User: How does a binder grip a helical surface of leucines and alanines bordered by charges? The target is a CBS domain-containing protein from Halobacteriales.

Target: MQTATTDRPVRELMSTPLETVDPDTPADTVAAMLRQREIGSLVVTEGGAVTGIVTESDVVRSVGAGHDPTRLTAARLMSEDVTTVAPSDTVQTACDRMADAGVKRLPVVDSEPVGIVTTTDVAHELAQSLDDVLAAFD

Starting 69-residue minibinder: QDVKEEAKRLLEYILDEVEEIGGEEFMPPFKSFYRKLEKGKLSDEDLKELLRVLRPLLKVFEVELRDSR

Structure prediction before any mutation:
Amino acid sequence: MQTATTDRPVRELMSTPLETVDPDTPADTVAAMLRQREIGSLVVTEGGAVTGIVTESDVVRSVGAGHDPTRLTAARLMSEDVTTVAPSDTVQTACDRMADAGVKRLPVVDSEPVGIVTTTDVAHELAQSLDDVLAAFD
Amino acid sequence: QDVKEEAKRLLEYILDEVEEIGGEEFMPPFKSFYRKLEKGKLSDEDLKELLRVLRPLLKVFEVELRDSR
């Protein structure tokens, strides 16, 4: 039985190019980008560094709280305590960090942010690996 | 023996919870694994290898489940 899926580097699973916005991006623009690009989150960068993540849930929560999205920015909506991984980190490391931080998404950062890996990406890869291992027993 | 009991508990949890959150595409390999486990066709070495995949997968599903609540 020889699966190395949990040892694969996250650069092999990550989504590229990374979808980003500046901290000053208005929240209604963030919402439009999320909808138009059909993605669940945007990474907030400043000077090439990850400073936050804004999700669809953040936008919905803000509107539900009565905030005017034309007057808020990504900086006000974003989560700032961003857990990341390196491109050479393993799938196992990514899973551990997702679980420890309680997050569905990890920006992938070398000297610069280069991609994003998600629970969906990892789940598909691991489920395929499980299926391959089980098929080998037949 | 502990490995088999762990695998069974994790598979039963996944089968119950993943279907509920719309994880139908993931169900066939879990059902196949459970069937082979019940028939006693997996050695301890096979079970340990499968658990290396199953444990991180469970962590990922628990993140998904937490958000659905």
């Amino acid at each position: 039985m020889q699966t190395a899926t949990t040892d694969r580097p996250v650069r092999e699973l990550m989504s590229t190019p990374l979808e980003t916005v500046d901290p000053d991006t208005p929240a209604d623009t963030v919402a439009a980008m999320l909808r138009q690009r059909e993605i669940g989150s945007l990474v907030v960068t400043e000077g090439g560094a990850v400073t936050g993540i804004v999700t669809e849930s953040d936008v919905v929560r803000s509107v539900g709280a009565g905030h005017d999205p034309t007057r808020l920015t990504a900086a006000r909506l974003m989560s700032e305590d961003v857990t990341t991984v390196a491109p050479s980190d393993t799938v196992q490391t990514a899973c551990d960090r997702m679980a420890d931080a309680g997050v569905k998404r990890l920006p992938v950062v070398d000297s610069e942010p280069v991609g994003i890996v998600t629970t969906t990406d990892v789940a598909h890869e691991l489920a395929q690996s499980l299926d391959d291992v089980l098929a080998a027993f037949d | 023996q502990d490995v088999k009991e762990e695998a069974k508990r994790l598979l039963e949890y996944i089968l119950d919870e993943v279907e509920e959150i719309g994880g139908e595409e993931f169900m066939p390999p879990f059902k196949s694994f459970y069937r082979k486990l019940e028939k006693g066709k997996l050695s301890d070495e096979d079970l340990k290898e499968l658990l290396r995949v199953l444990r991180p997968l469970l962590k990922v599903f628990e993140v998904e489940l937490r958000d659905s609540r």

Reply: It must cover exposed hydrocarbon while accommodating the polar rim, here mainly using its second and third helices. All structures and binding effects that follow are computed, not measured.

User: What would you expect p.Val53Ile to do to binding?

Reply: Probably strengthen it. In helix 3, valine touches target Leu126 and Leu130; isoleucine also reaches Ser129 and Val133. The extra carbon plausibly fills spare room. This mutant becomes the parent.

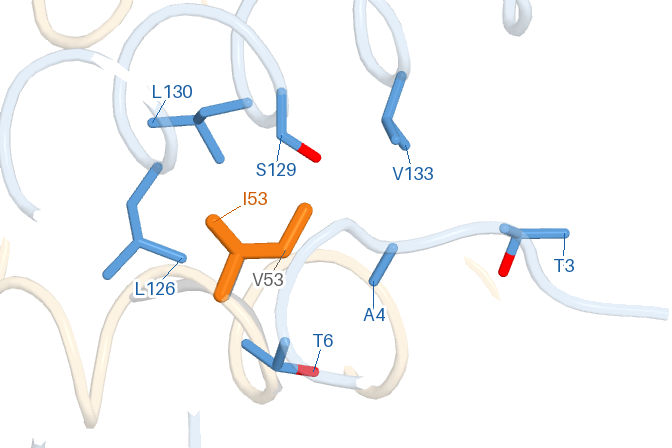
The p.Val53Ile swap near target Leu126, Ser129, Leu130 and Val133, with old side chain gray, new orange and target blue. Dashes in these pictures mark polar contacts in a single prediction; the discussion ignores those that don't recur across predictions.

User: Does p.Phe26Trp + p.Leu57Met bind less or more avidly than the parent?

Reply: Less avidly, by prediction. In helix 2, tryptophan keeps phenylalanine's contacts with target Ala123, His124 and Ala127. In helix 3, methionine retains target Leu126 and Ala127 but loses Ala123. The parent stays.

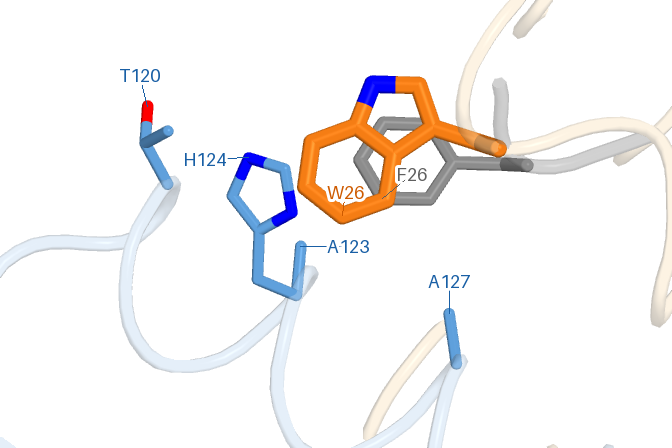
The p.Phe26Trp swap beside target Ala123, His124 and Ala127.

User: Does p.Phe26Trp alone bind more tightly?

Reply: No, predicted binding is essentially unchanged. The larger ring meets the same residues, although binder Glu25 loses its hydrogen bond to target His124. That implicates Met57 in the previous decline, alone or alongside tryptophan. Phe26 stays.

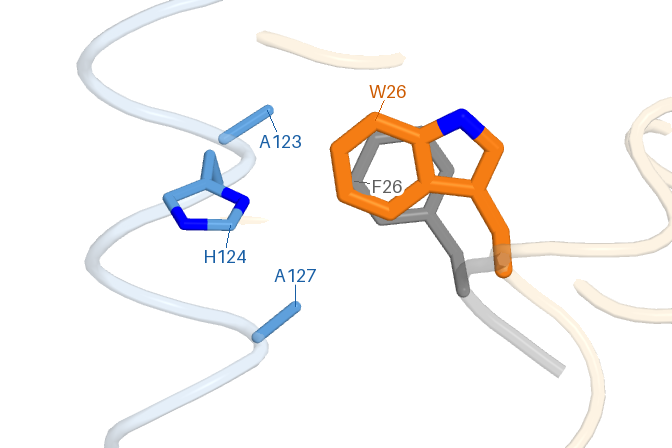
The p.Phe26Trp swap with target Ala123, His124 and Ala127.

User: Is p.Phe26Leu + p.Leu57Glu neutral?

Reply: No, it is predicted to be highly detrimental. Both positions lose target Ala123 and Ala127, leaving Leu26 on target His124 and Glu57 on target Leu126, and the binder shifts. Removing a ring and pressing charge against hydrocarbon could both hurt.

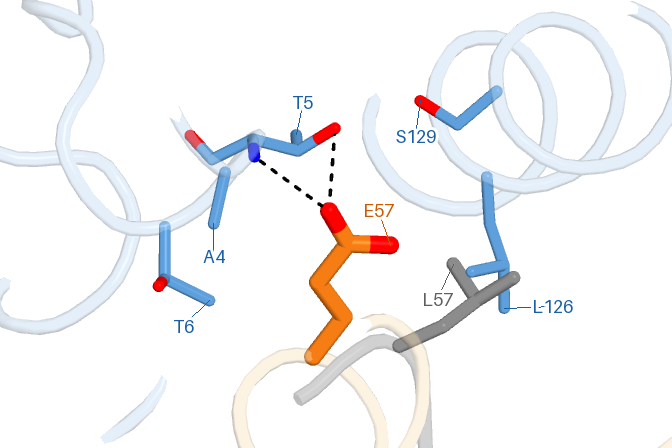
The p.Leu57Glu swap near target Thr6 and Leu126, with the old binder superimposed on the new pose.

User: Weaker or stronger: p.Glu49Asp + p.Lys59Arg?

Reply: Neither, in the predictions. In helix 3, shortening the acid trades target Val133 for a hydrogen bond to target Met1's backbone. Arginine keeps lysine's salt bridge to target Asp96 and adds one to Asp100. Solvent-exposed charge pairs often yield little, and neither swap is kept.

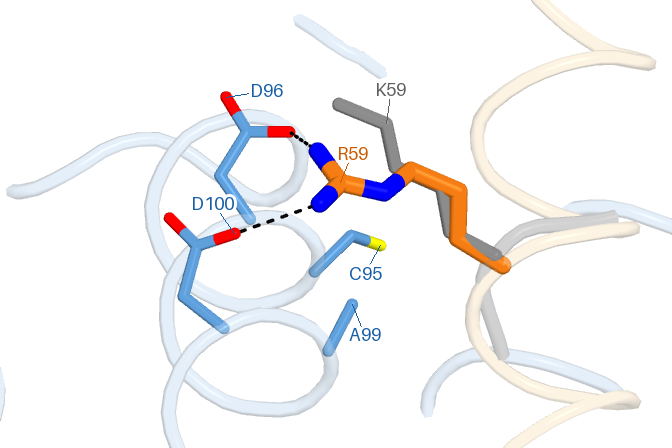
The p.Lys59Arg swap near target Asp96, Ala99 and Asp100.

User: What happens to affinity with p.Glu25Leu + p.Val60Ser?

Reply: Predicted affinity falls sharply, and no reliable binding arrangement emerges. Leucine cannot reproduce Glu25's hydrogen bond to target His124 from helix 2. Serine is smaller and more polar than Val60, which nestles from helix 3 against target Cys95, Thr119, Val122 and Ala123. Either loss could matter.

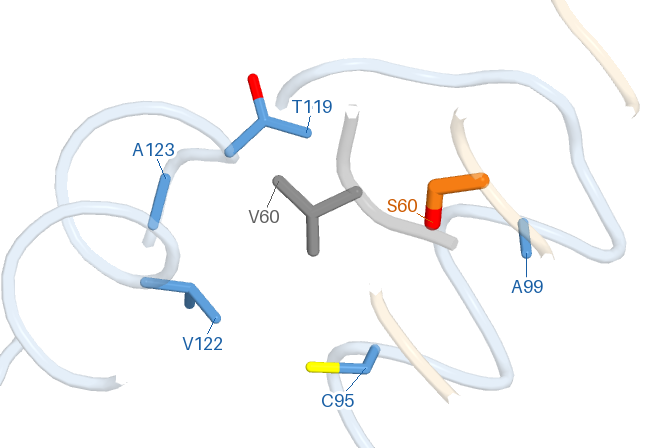
The p.Val60Ser swap near target Cys95, Thr119 and Val122, with the mutant superimposed on the earlier pose.

User: What would you expect from p.Ile53Met?

Reply: Probably weaker binding. Methionine keeps target Ser129, Leu130 and Val133 but loses Leu126, and binder Leu50 slips off target Leu130. A compact, branched chain seems to fit better, so Ile53 stays.

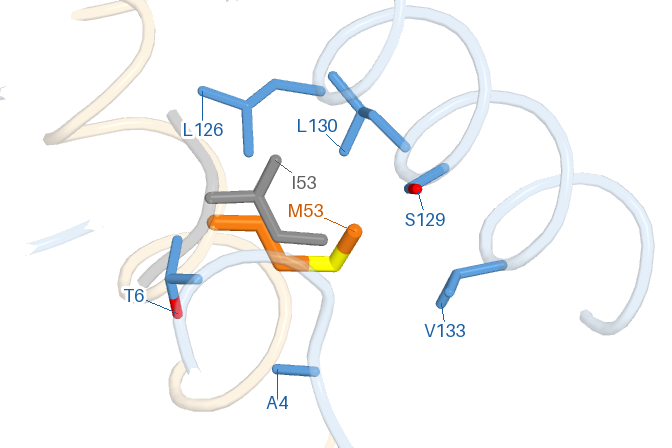
The p.Ile53Met swap near target Leu126, Ser129, Leu130 and Val133.

User: Does p.Phe26Tyr + p.Leu50Phe bind less or more avidly?

Reply: Much less avidly, by prediction. Tyrosine gives up target Ala123 and His124 and only grazes Ala127. From helix 3, Leu50 spans target Leu130, Val133, Leu134 and Phe137; phenylalanine keeps only Leu130. The added bulk may disrupt seating, though neither swap can be singled out.

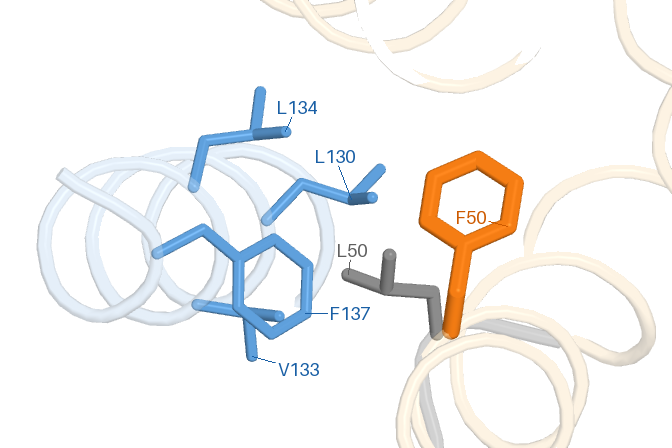
The p.Leu50Phe swap near target Leu130, Val133, Leu134 and Phe137.

User: Does p.Phe33Trp bind more tightly?

Reply: No, modelled binding is far weaker. This helix 2 position still touches target Leu130 and Leu134, but binder Ile53 loses target Val133 and binder Leu57 loses target Ala127. The larger ring may push the surfaces apart, though these modest changes hardly explain such a drop.

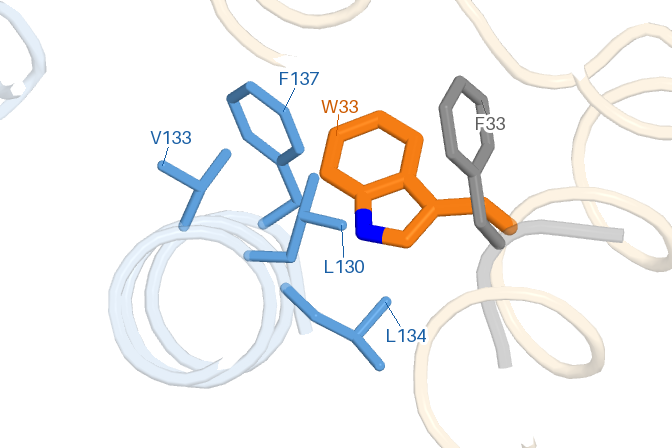
The p.Phe33Trp swap beside target Leu130 and Leu134.

User: Is p.Pro29Ala + p.Leu54Asp neutral?

Reply: No, it is predicted to be detrimental. In helix 2, position 29 switches from target Asp131 to Leu130. In helix 3, position 54 merely brushes target Leu130 either way, but a charge there might disturb the binder's own packing. Binder Leu50 also loses that target leucine.

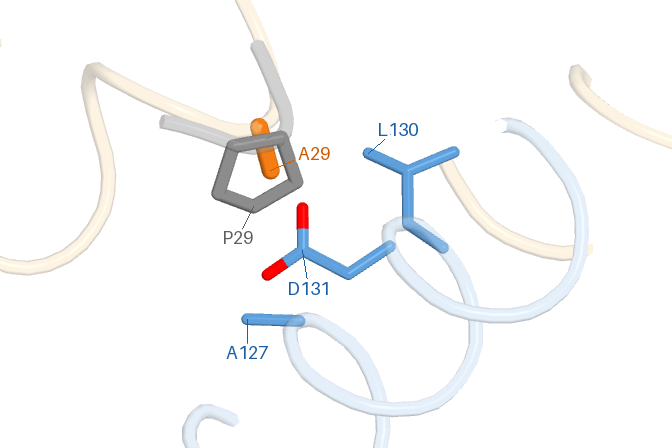
The p.Pro29Ala swap near target Ala127, Leu130 and Asp131.

User: Weaker or stronger: p.Ser43Pro + p.Pro56Met?

Reply: Stronger, in the predictions. Loop residue Ser43 has no lasting target contact, whereas proline rests against target Phe137. Met56 retains proline's contacts with target Gln92, Cys95 and Leu126 and adds Thr6. Added nonpolar coverage may help, as may removing a proline from helix 3. Both swaps enter the parent.

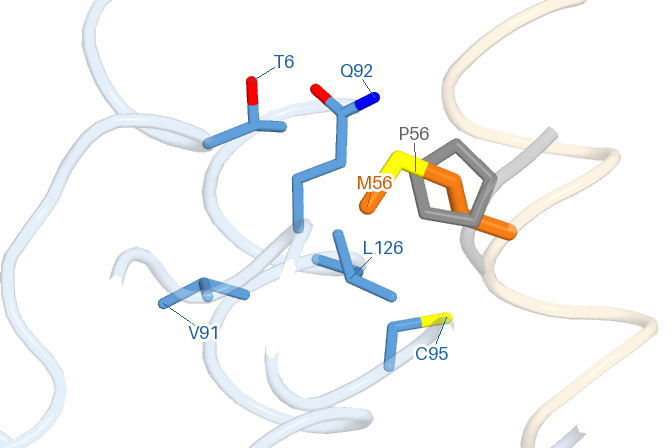
The p.Pro56Met swap near target Thr6, Gln92, Cys95 and Leu126.

User: What happens to affinity with p.Lys36Leu + p.Glu64Asp?

Reply: Predicted affinity holds steady. In helix 2, leucine keeps target Leu134 and Phe137 but forfeits lysine's salt bridge to Asp138, which binder Arg35 picks up, perhaps compensating. In helix 3, the shorter acid still hydrogen-bonds to target Thr119. The parent stays.

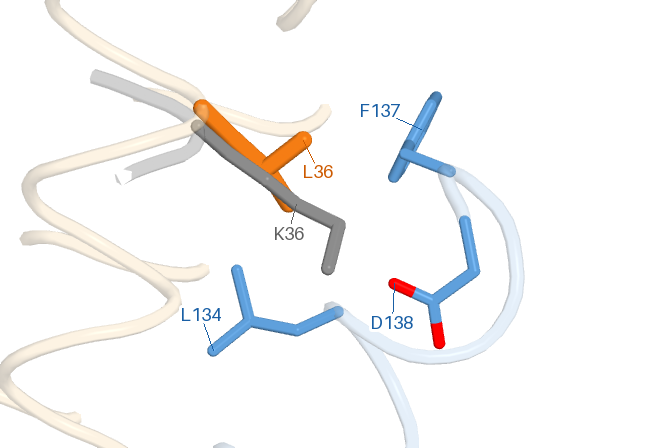
The p.Lys36Leu swap near target Leu134, Phe137 and Asp138.

User: What would you expect p.Pro29Val + p.Phe33His to do to binding?

Reply: Probably nothing. Valine leaves target Asp131 and only skims Ala127. Histidine keeps target Leu130 and Leu134 and adds Ala127 and Asp131, so a smaller, polar ring seems tolerable in this pairing. Neither swap is kept.

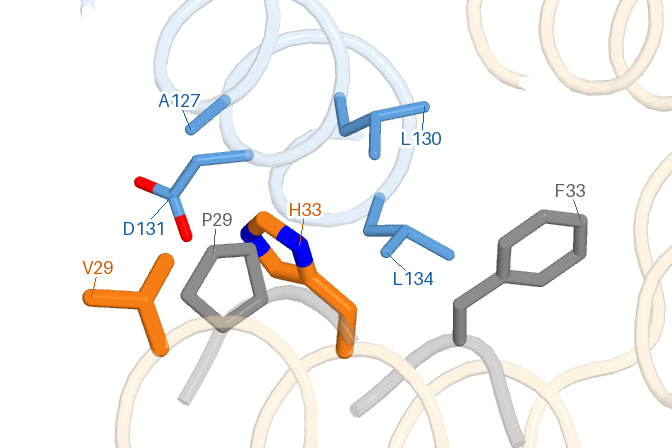
The p.Pro29Val and p.Phe33His swaps near target Ala127, Leu130, Asp131 and Leu134.

User: Does p.Ile53Phe bind less or more avidly?

Reply: Less avidly, by prediction. The ring keeps target Ser129 and Leu130 but exchanges Leu126 for Thr6. Methionine also lost that leucine, suggesting that longer side chains overshoot a useful contact. Ile53 stays.

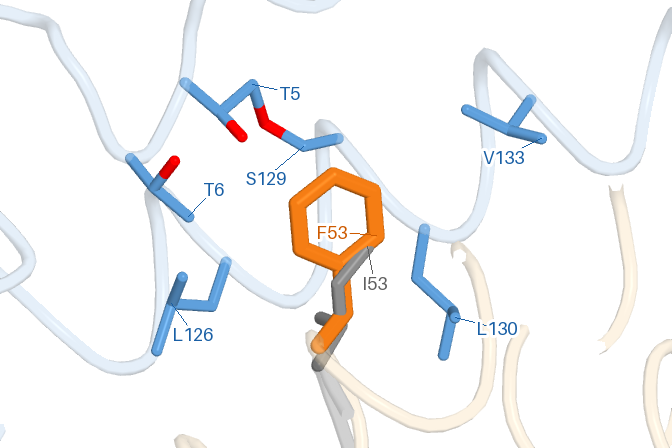
The p.Ile53Phe swap near target Thr6, Leu126, Ser129 and Leu130.

User: Does p.Leu42Ile + p.Leu57Phe bind more tightly?

Reply: No, computed binding is essentially unchanged. Loop position 42 still touches target Phe137, and position 57 still touches target Ala123 and Leu126. Unlike methionine or glutamate, phenylalanine preserves the Ala123 contact, which may explain the tolerance. The parent stays.

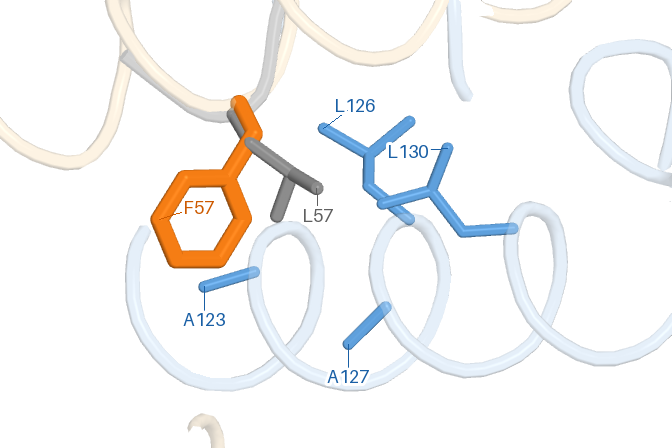
The p.Leu57Phe swap near target Ala123 and Leu126.

User: Is p.Lys36Arg + p.Gly40Leu neutral?

Reply: No, it is predicted to be beneficial. Arginine gives up target Phe137, keeps Leu134 and the Asp138 salt bridge, and adds a bridge to Asp131. Loop residue Gly40 makes no stable contact, whereas leucine covers target Leu134, Phe137 and Asp138. Charge pairing and hydrophobic burial may both contribute, and both swaps are kept.

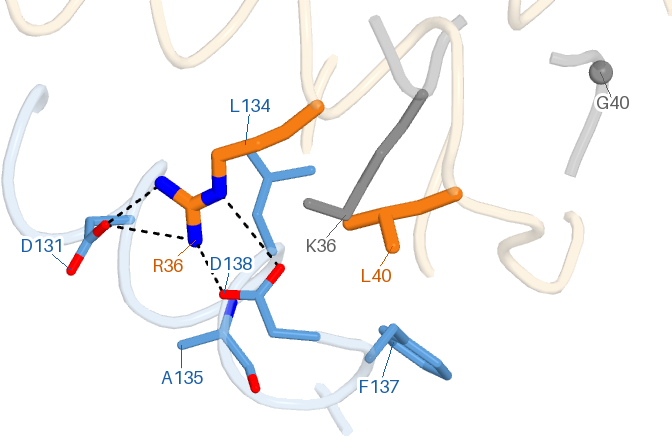
The p.Lys36Arg and p.Gly40Leu swaps near target Asp131, Leu134, Phe137 and Asp138.

User: Which design is best overall?

Reply: The one carrying p.Lys36Arg + p.Gly40Leu + p.Ser43Pro + p.Val53Ile + p.Pro56Met. It is predicted to bind far better than the start, with a confidently modelled interface.

Final sequence: QDVKEEAKRLLEYILDEVEEIGGEEFMPPFKSFYRRLEKLKLPDEDLKELLRILRMLLKVFEVELRDSR

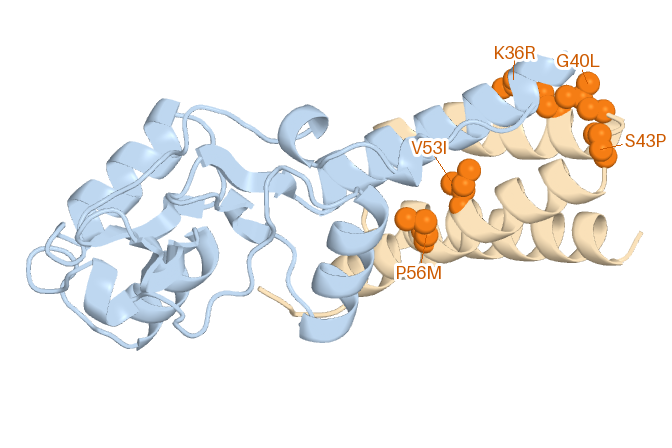
The final complex, target pale blue and binder pale orange, with side chains differing from the start as orange spheres.

User: What does this target want from a binder?

Reply: The predictions favor closely fitted nonpolar coverage of the target helix from Ala123 to Phe137. On the binder, that means phenylalanine or tryptophan at 26, a modest ring at 33, leucine at 50, isoleucine at 53 and leucine or phenylalanine at 57. Met56 and Val60 cover the adjoining patch, while Leu40 and Pro43 reach target Phe137, though each of those was changed only in a pair.

At the rim, the favored design pairs binder Arg36 with target Asp131 and Asp138, Lys59 with target Asp96, and Glu25 and Glu64 with target His124 and Thr119, respectively. Extra salt bridges do not guarantee a gain.

The predictions disfavor tryptophan at 33 and methionine or phenylalanine at 53. Less certainly, because the evidence comes from paired swaps, they argue against leucine or tyrosine at 26, phenylalanine at 50, methionine at 57, acids at 54 or 57, and serine at 60.